# Interface mutations in a nanobody modelled against a BrnT family toxin

The target is a BrnT family toxin from *Jiella avicenniae*, or possibly one domain of it.

Target sequence: MRFEWDDAKASGNFEKHGVAFVDAAQIFAGPILRVRDERNAYGEERFRAVGSVRGLVLVVIFTRRVEAIRIISAWKAGRNDRRRYDQILADRIDR

The site joins two regions of the target. One runs from a helix bearing Phe28 and Ala29, through the Gly30–Ile32 loop, into the Leu33–Val35 strand. The other is the C-terminal helix, which carries Ile88, Leu89, Arg92 and Ile93 and is followed by Arg95. The binder is a 120-residue nanobody.

Starting sequence: QVQLVESGGGLVQAGGSLRLSCAASGSTISKYLVGWYRQAPGKQREVVATSLGGGRTKYADSVKGRFTISRDNDKNTVDLQMNNLKPEDTADYYCRAIDQWDLDSEDSYWGQGTQVTVSS

A model of the two together, with the target as the first chain:
Amino acid sequence: MRFEWDDAKASGNFEKHGVAFVDAAQIFAGPILRVRDERNAYGEERFRAVGSVRGLVLVVIFTRRVEAIRIISAWKAGRNDRRRYDQILADRIDR
Amino acid sequence: QVQLVESGGGLVQAGGSLRLSCAASGSTISKYLVGWYRQAPGKQREVVATSLGGGRTKYADSVKGRFTISRDNDKNTVDLQMNNLKPEDTADYYCRAIDQWDLDSEDSYWGQGTQVTVSS
């Protein structure tokens, strides 16, 4: 799996949210809850992934390229997203 | 699509060990959450151990400390090492794969199962 991003946006995202895109990319090595962004722009869909890295649940906004995931933004999940992620993961495992 | 085949079941005396193997074909096992489940006659199927990806694992309380789930990417397998077996571990054991990037889907892939019998 290949990842790409704009370096200036990665730096800005880290200053604003405290999340490095290299860490955000790691959520894709484990279970994620994928939700489409409702604001599609001109035929290119953006996706919202909720996943975990080292016990921290993150939200990552990304788009798909032919052979890469392009990371657009990332931040620490709020209480509702953390709760939903944990609940969905547990439900899938137990069912 | 992934296809799963279990092996390694059989008859074992209490206190013994068995290693179950779940072999995947049609896709790489690294793309999936993989769990081992068991079903004893007349009982509901239950999760025994899950490999969550990224090296994380989860175990049912009844097997914690006795069972170990592990992945082998080279063999495309997910194994369950079962130690200190008890008669209560007697069941059909199934592996199950869930696409780890599609948690909202109801789709999952099951193996055919392998029987474990633990005698007193």
């Amino acid at each position: 799996m290949r990842f790409e991003w704009d370096d200036a946006k990665a730096s800005g995202n880290f200053e604003k949210h405290g999340v490095a895109f290299v860490d955000a990319a790691q959520i894709f090595a484990g279970p994620i809850l994928r939700v489409r962004d409702e604001r599609n722009a001109y035929g290119e869909e953006r996706f919202r992934a909720v996943g975990s890295v080292r016990g921290l649940v993150l939200v990552v906004i990304f788009t798909r390229r032919v052979e890469a995931i392009r990371i657009i933004s990332a931040w620490k999940a709020g209480r509702n997203d953390r709760r939903r992620y944990d609940q969905i993961l547990a439900d899938r495992i137990d069912r | 699509q992934v296809q799963l085949v279990e092996s390694g079941g059989g008859l074992v005396q209490a206190g013994g060990s068995l290693r179950l193997s779940c072999a995947a074909s049609g896709s790489t096992i690294s793309k999936y959450l993989v769990g081992w489940y068991r079903q004893a006659p007349g009982k509901q199927r239950e999760v025994v151990a899950t490999s969550l990806g990224g090296g994380r694992t989860k175990y049912a309380d009844s097997v914690k400390g006795r069972f170990t789930i592990s992945r082998d990417n080279d063999k495309n397998t997910v194994d369950l090492q079962m130690n200190n077996l008890k008669p209560e571990d007697t069941a059909d054991y199934y592996c199950r794969a869930i696409d780890q990037w599609d948690l909202d889907s109801e789709d999952s892939y099951w193996g055919q199962g392998t029987q474990v019998t633990v005698s007193s």

Residues are numbered sequentially along each chain, without an antibody numbering scheme. All structures and outcomes are computational predictions, untested by experiment. Each design is made from, and compared with, the best one so far, called the working design.

## CDR3 across the target's loop, strand and helix

For this binder, p.Trp101Val is predicted to hinder binding. The original CDR3 tryptophan lies against target Met1, Phe28, Ile32 and Ile69 and donates a hydrogen bond to the Phe28 backbone. Valine has neither the broad ring nor a side-chain donor, which may explain the loss, although the variant cannot be placed reliably on the target.

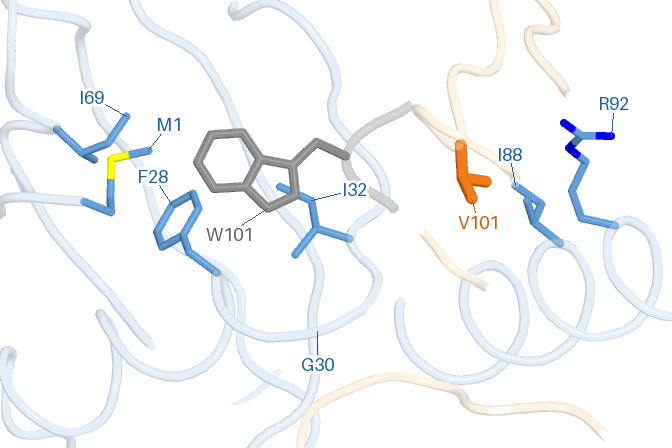
Binder p.Trp101Val overlaid on the earlier pose near target Met1, Phe28, Ile32 and Ile69, with the old side chain gray, the new one orange and target residues blue. The close-ups each come from a single predicted structure, whose polar contacts are dashed; the discussion ignores those that don't recur across predictions.

The p.Trp101Ile substitution reduces predicted affinity for the target. Isoleucine offers more nonpolar surface than valine, but again no dependable binding geometry emerges. A branched aliphatic group appears unable to replace the flat indole against target Phe28 and its neighbours, and Trp101 stays.

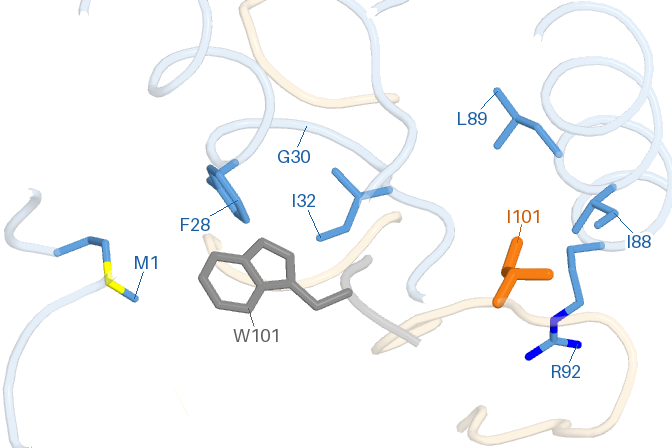
Binder p.Trp101Ile overlaid on the earlier pose near target Met1, Phe28 and Ile32.

The binder bearing p.Asp102Asn is predicted to engage the target more tightly than the working design does. Binder Asp102 only grazes target Ile32, whereas asparagine forms a hydrogen bond with Arg34 on the target strand. The gain may come from that bond, or from the lower cost of stripping water from a neutral amide. The mutation is carried forward.

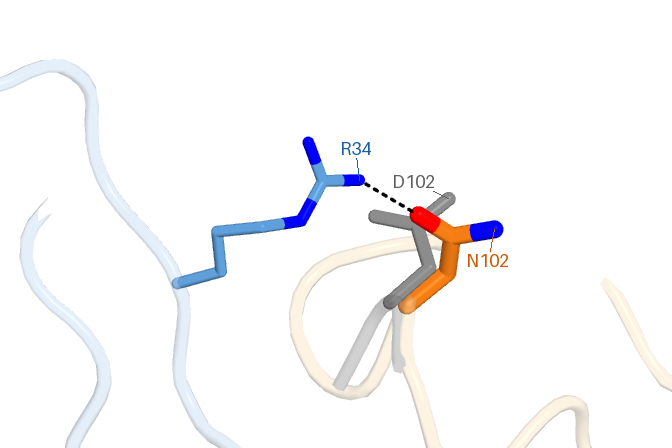
Binder p.Asp102Asn with target Arg34.

For this binder, p.Ile98Val is expected to hinder binding severely. Ile98, in CDR3, rests against target Arg92, whose long side chain offers a hydrocarbon stem as well as a charge. Valine is only one carbon smaller, yet it leaves the placement of the binder uncertain. A close fit may matter here, and Ile98 is retained.

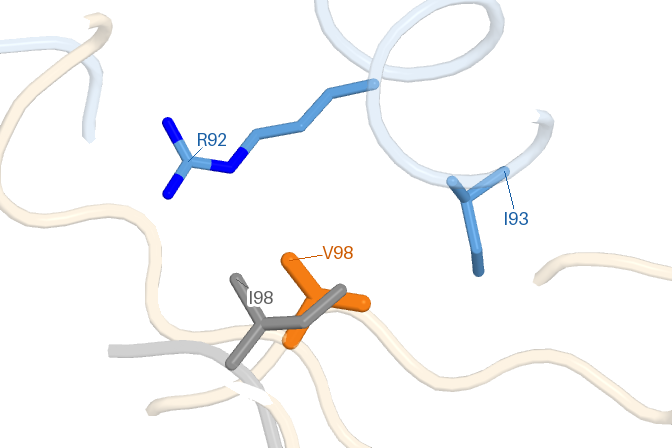
Binder p.Ile98Val with target Arg92 and Ile93.

The p.Trp101Asn substitution reduces computed affinity. Asparagine still meets target Ile32 but gives up Met1, Phe28 and Ile69, and the bond from binder Asn102 to target Arg34 also disappears. Together with the valine and isoleucine designs, this suggests that the patch needs the breadth of tryptophan, perhaps along with its hydrogen bond.

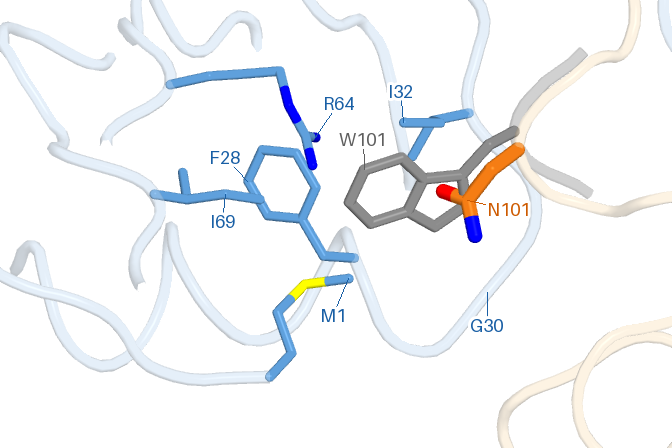
Binder p.Trp101Asn with target Met1, Phe28, Ile32 and Ile69.

With p.Asp104Leu, the binder is modelled as engaging the target more tightly than the working design does. Aspartate contacts target Leu33 alone, while leucine spans Leu33 on the strand and Ile88 on the helix. A nonpolar side chain probably suits these aliphatic partners better than a carboxylate does. Although binder Asn102 loses its bond to target Arg34, Leu104 joins the working design.

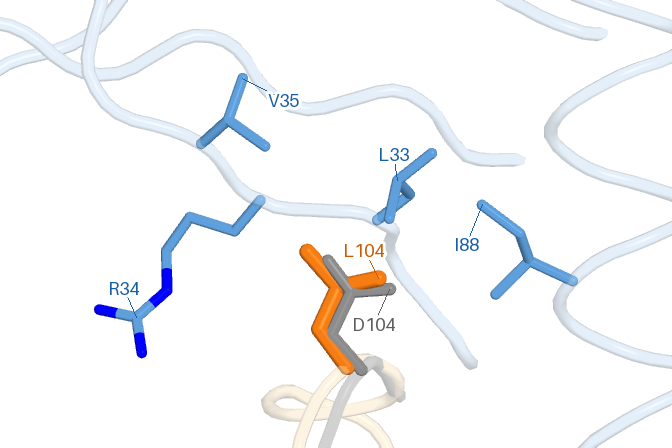
Binder p.Asp104Leu with target Leu33, Val35 and Ile88.

## The three CDRs around the loop and helix

For this binder, p.Gly54Asp is predicted to help binding. The CDR2 glycine makes only marginal contact with target Ala29, whereas aspartate settles against Gly30. The short side chain may add useful contact with the target loop, and replacing glycine may also restrain CDR2. The bond between binder Asn102 and target Arg34 returns, and Asp54 is kept.

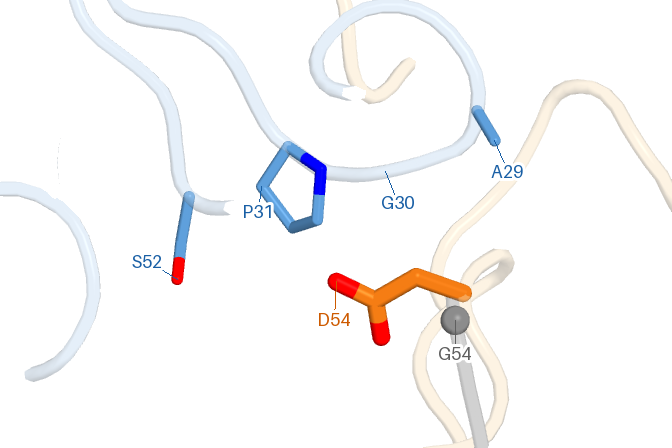
Binder p.Gly54Asp with target Ala29, Gly30 and Pro31.

The p.Leu104Phe substitution is roughly neutral with respect to predicted affinity. The ring keeps target Leu33 and Ile88 and adds Val35. Elsewhere, binder Arg56 and Glu106 gain hydrogen bonds to target Tyr85 and Arg92, respectively, while binder Arg96 and Leu103 lose theirs to Arg92. These changes may offset one another, and Leu104 remains.

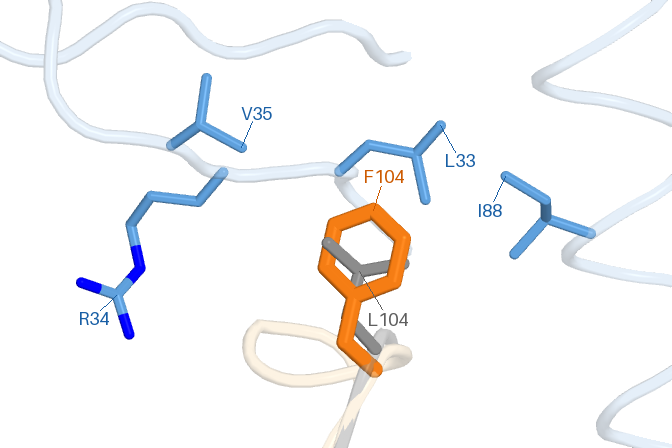
Binder p.Leu104Phe with target Leu33, Val35 and Ile88.

The binder bearing p.Leu33Glu is expected to engage the target far less tightly than the working design does. The binder's own Leu33, in CDR1, sits against target Ile93. The glutamate variant yields no trustworthy complex, so its contacts are unknown, but burying a charge beside isoleucine would plausibly be costly.

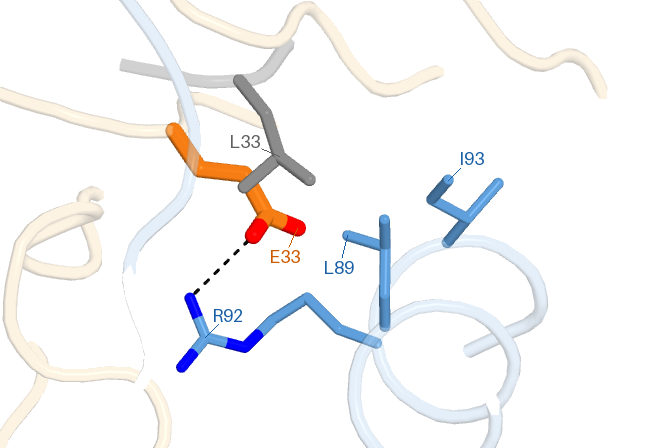
Binder p.Leu33Glu with target Leu89, Arg92 and Ile93.

For this binder, p.Ile98Gln hinders modelled binding. Glutamine scarcely reaches target Arg92, the partner of the original isoleucine, and binder Leu33 and Val47 lose contact with target Ile93. Binder Arg96 no longer lies near the like-charged Arg92, but any relief from repulsion seems insufficient to repay the lost packing.

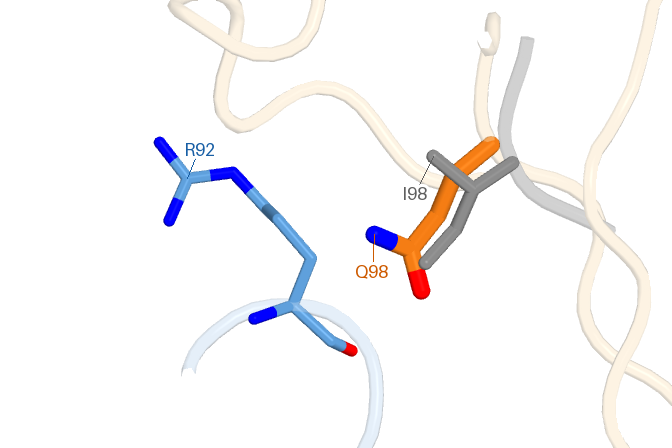
Binder p.Ile98Gln with target Arg92.

The p.Gln100Asn substitution lowers predicted affinity. Both CDR3 amides lie along target Gly30 and Pro31 and keep a main-chain hydrogen bond with Ile32, but only glutamine bonds to the Ala29 backbone. Binder Trp101 also loses its bond to target Phe28, while gaining contact with Arg34 and Phe62. The extra methylene of glutamine probably provides the necessary reach, and Gln100 stays.

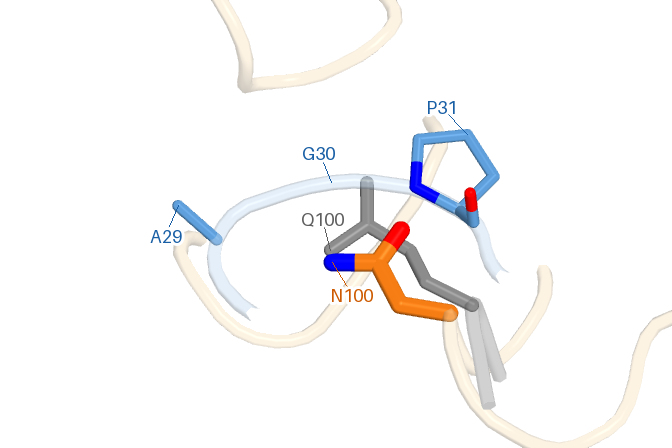
Binder p.Gln100Asn with target Ala29, Gly30 and Pro31.

The binder bearing p.Ile98Glu is computed to hold the target less tightly than the working design does. Packing against target Arg92 gives way to a salt bridge with Arg95. Binder Tyr37 switches from target Ile93 to Arg95, and binder Leu33 and Val47 leave Ile93 as Leu52 meets it. The ion pair apparently does not compensate for this rearrangement. Since valine also fares poorly, the shape of isoleucine seems to matter beyond its hydrophobicity.

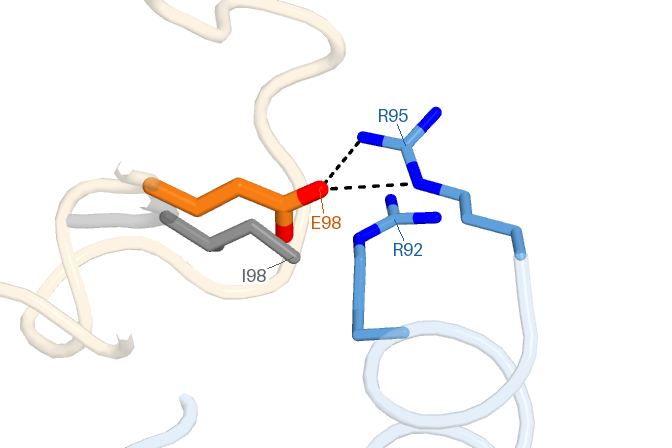
Binder p.Ile98Glu with target Arg92 and Arg95.

## CDR2 beside target Ala29 and Gly30

For this binder, p.Asp54Tyr is predicted to hinder binding. Tyrosine trades contact with target Gly30 for Gln26 and Ala29, including a hydrogen bond to the Gln26 backbone. Binder Leu33 also replaces Leu52 against target Pro31. The bulky ring may shift CDR2 away from a more favorable fit, despite its new bond.

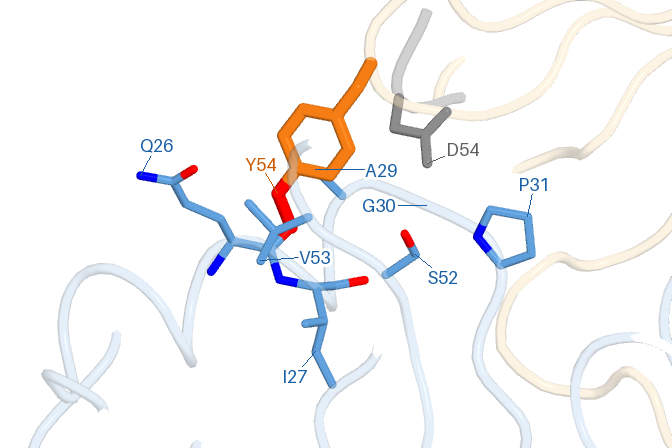
Binder p.Asp54Tyr with target Gln26, Ala29, Gly30 and Pro31.

The p.Gly53Phe substitution greatly reduces expected affinity. Phenylalanine presses against target Ala29, which glycine only brushes. However, binder Leu33 and Val47 separate from target Ile93, and binder Leu33 takes over from Leu52 at target Pro31. There is probably too little room for a ring without disturbing the wider interface.

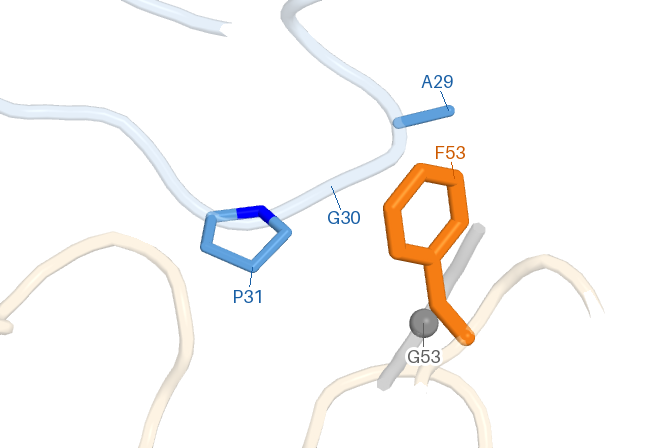
Binder p.Gly53Phe with target Ala29, Gly30 and Pro31.

With p.Asp54Glu, the binder is predicted to engage the target less tightly than the working design does. Glutamate leaves target Gly30 and only skims Gln26 and Ala29. Binder Leu33 moves from target Ile93 to Pro31, while binder Leu52 loses Pro31 and Asn102 loses its bond to target Arg34. Because the charge is unchanged, size is the likely cause, consistent with the tyrosine design. Asp54 is retained.

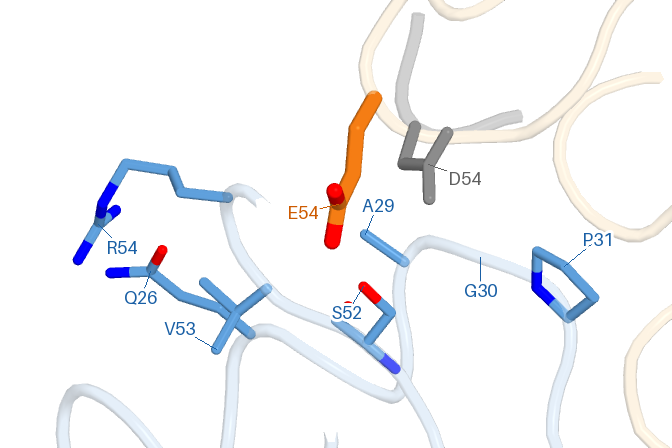
Binder p.Asp54Glu with target Gln26, Ala29 and Gly30.

## CDR3 between the strand and the C-terminal helix

For this binder, p.Asn102Asp is predicted to be about binding-neutral. The restored aspartate lacks the hydrogen bond to target Arg34 and makes only glancing contact with Ile32 and Arg34. The earlier advantage of asparagine therefore seems to depend on context, and may fade once binder Leu104 and Asp54 are present. The working design keeps Asn102.

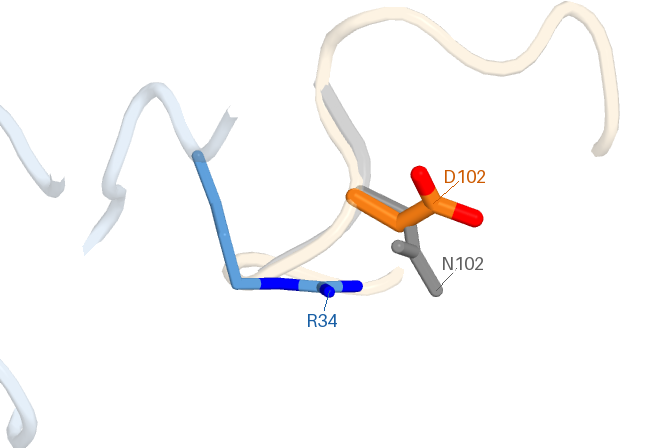
Binder p.Asn102Asp with target Arg34.

The p.Leu103Gln substitution sharply reduces modelled affinity. Leucine lies among target Pro31, Ile32 and Leu89, and its backbone bonds to Arg92, linking the target's loop and helix. No reliable arrangement is found for the glutamine variant. A polar amide is probably poorly accommodated in such nonpolar surroundings.

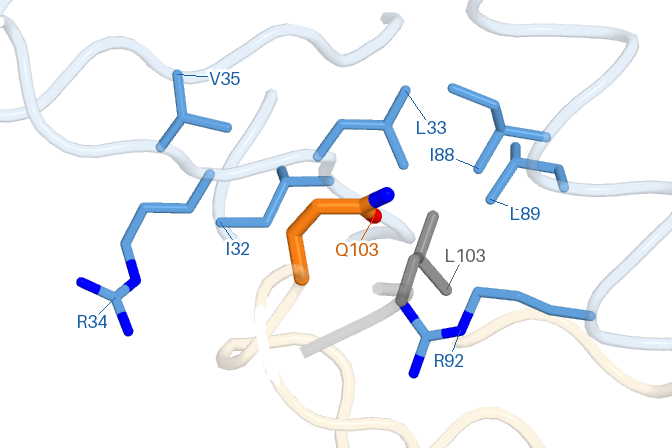
Binder p.Leu103Gln with target Ile32, Leu89 and Arg92.

The binder bearing p.Ser105Asp is expected to engage the target about as tightly as the working design does. Serine and aspartate both bond to target Arg92 through their own backbone, which probably explains why the side chain makes little difference. Ser105 stays.

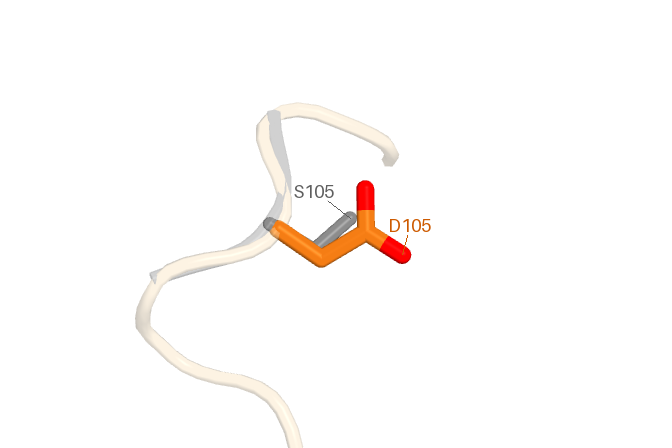
Binder p.Ser105Asp, with no target residue near enough to be drawn.

## The whole interface

The best design overall carries p.Gly54Asp + p.Asp102Asn + p.Asp104Leu. It is predicted to bind far better than the starting nanobody, and its interface is modelled with confidence.

Final sequence: QVQLVESGGGLVQAGGSLRLSCAASGSTISKYLVGWYRQAPGKQREVVATSLGDGRTKYADSVKGRFTISRDNDKNTVDLQMNNLKPEDTADYYCRAIDQWNLLSEDSYWGQGTQVTVSS

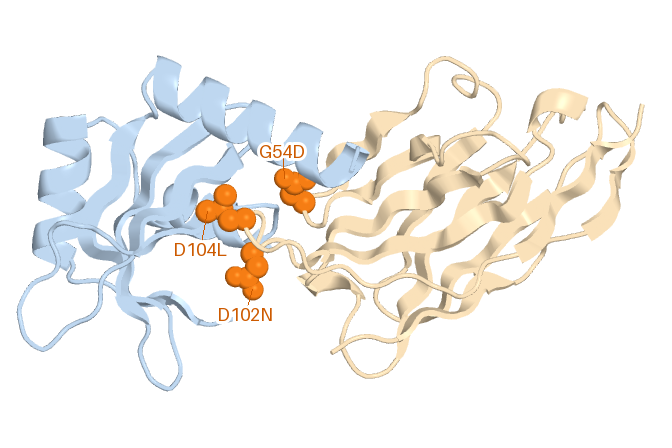
The final complex, with the target pale blue, the binder pale orange and the side chains changed by p.Gly54Asp + p.Asp102Asn + p.Asp104Leu as orange spheres.

The predictions favor a closely fitted, largely nonpolar core. In the binder's CDR3, this means Trp101 on the patch around target Phe28, Leu103 between the target's loop and helix, Ile98 against target Arg92, and leucine or phenylalanine at position 104 beside target Leu33 and Ile88. Binder Leu33, Val47 and Thr50 surround target Ile93, while binder Tyr37 and Arg96 bond to the target's C-terminal backbone, although of these only Leu33 is tested by mutation.

Along the target loop, the predictions favor specific side-chain lengths in the binder: glutamine at 100 to reach the target backbone, glycine at 53 and a short aspartate at 54. There is more latitude at 102, where asparagine and aspartate perform similarly in the final background, and at 105, which accepts serine or aspartate.

The binder changes to avoid, on these predictions, are shrinking Trp101, altering the shape of Ile98, shortening Gln100, putting polar or charged groups at 33 or 103, and adding bulk at 53 or beyond aspartate at 54. A new hydrogen bond or salt bridge is not enough to improve predicted binding where it displaces the existing packing.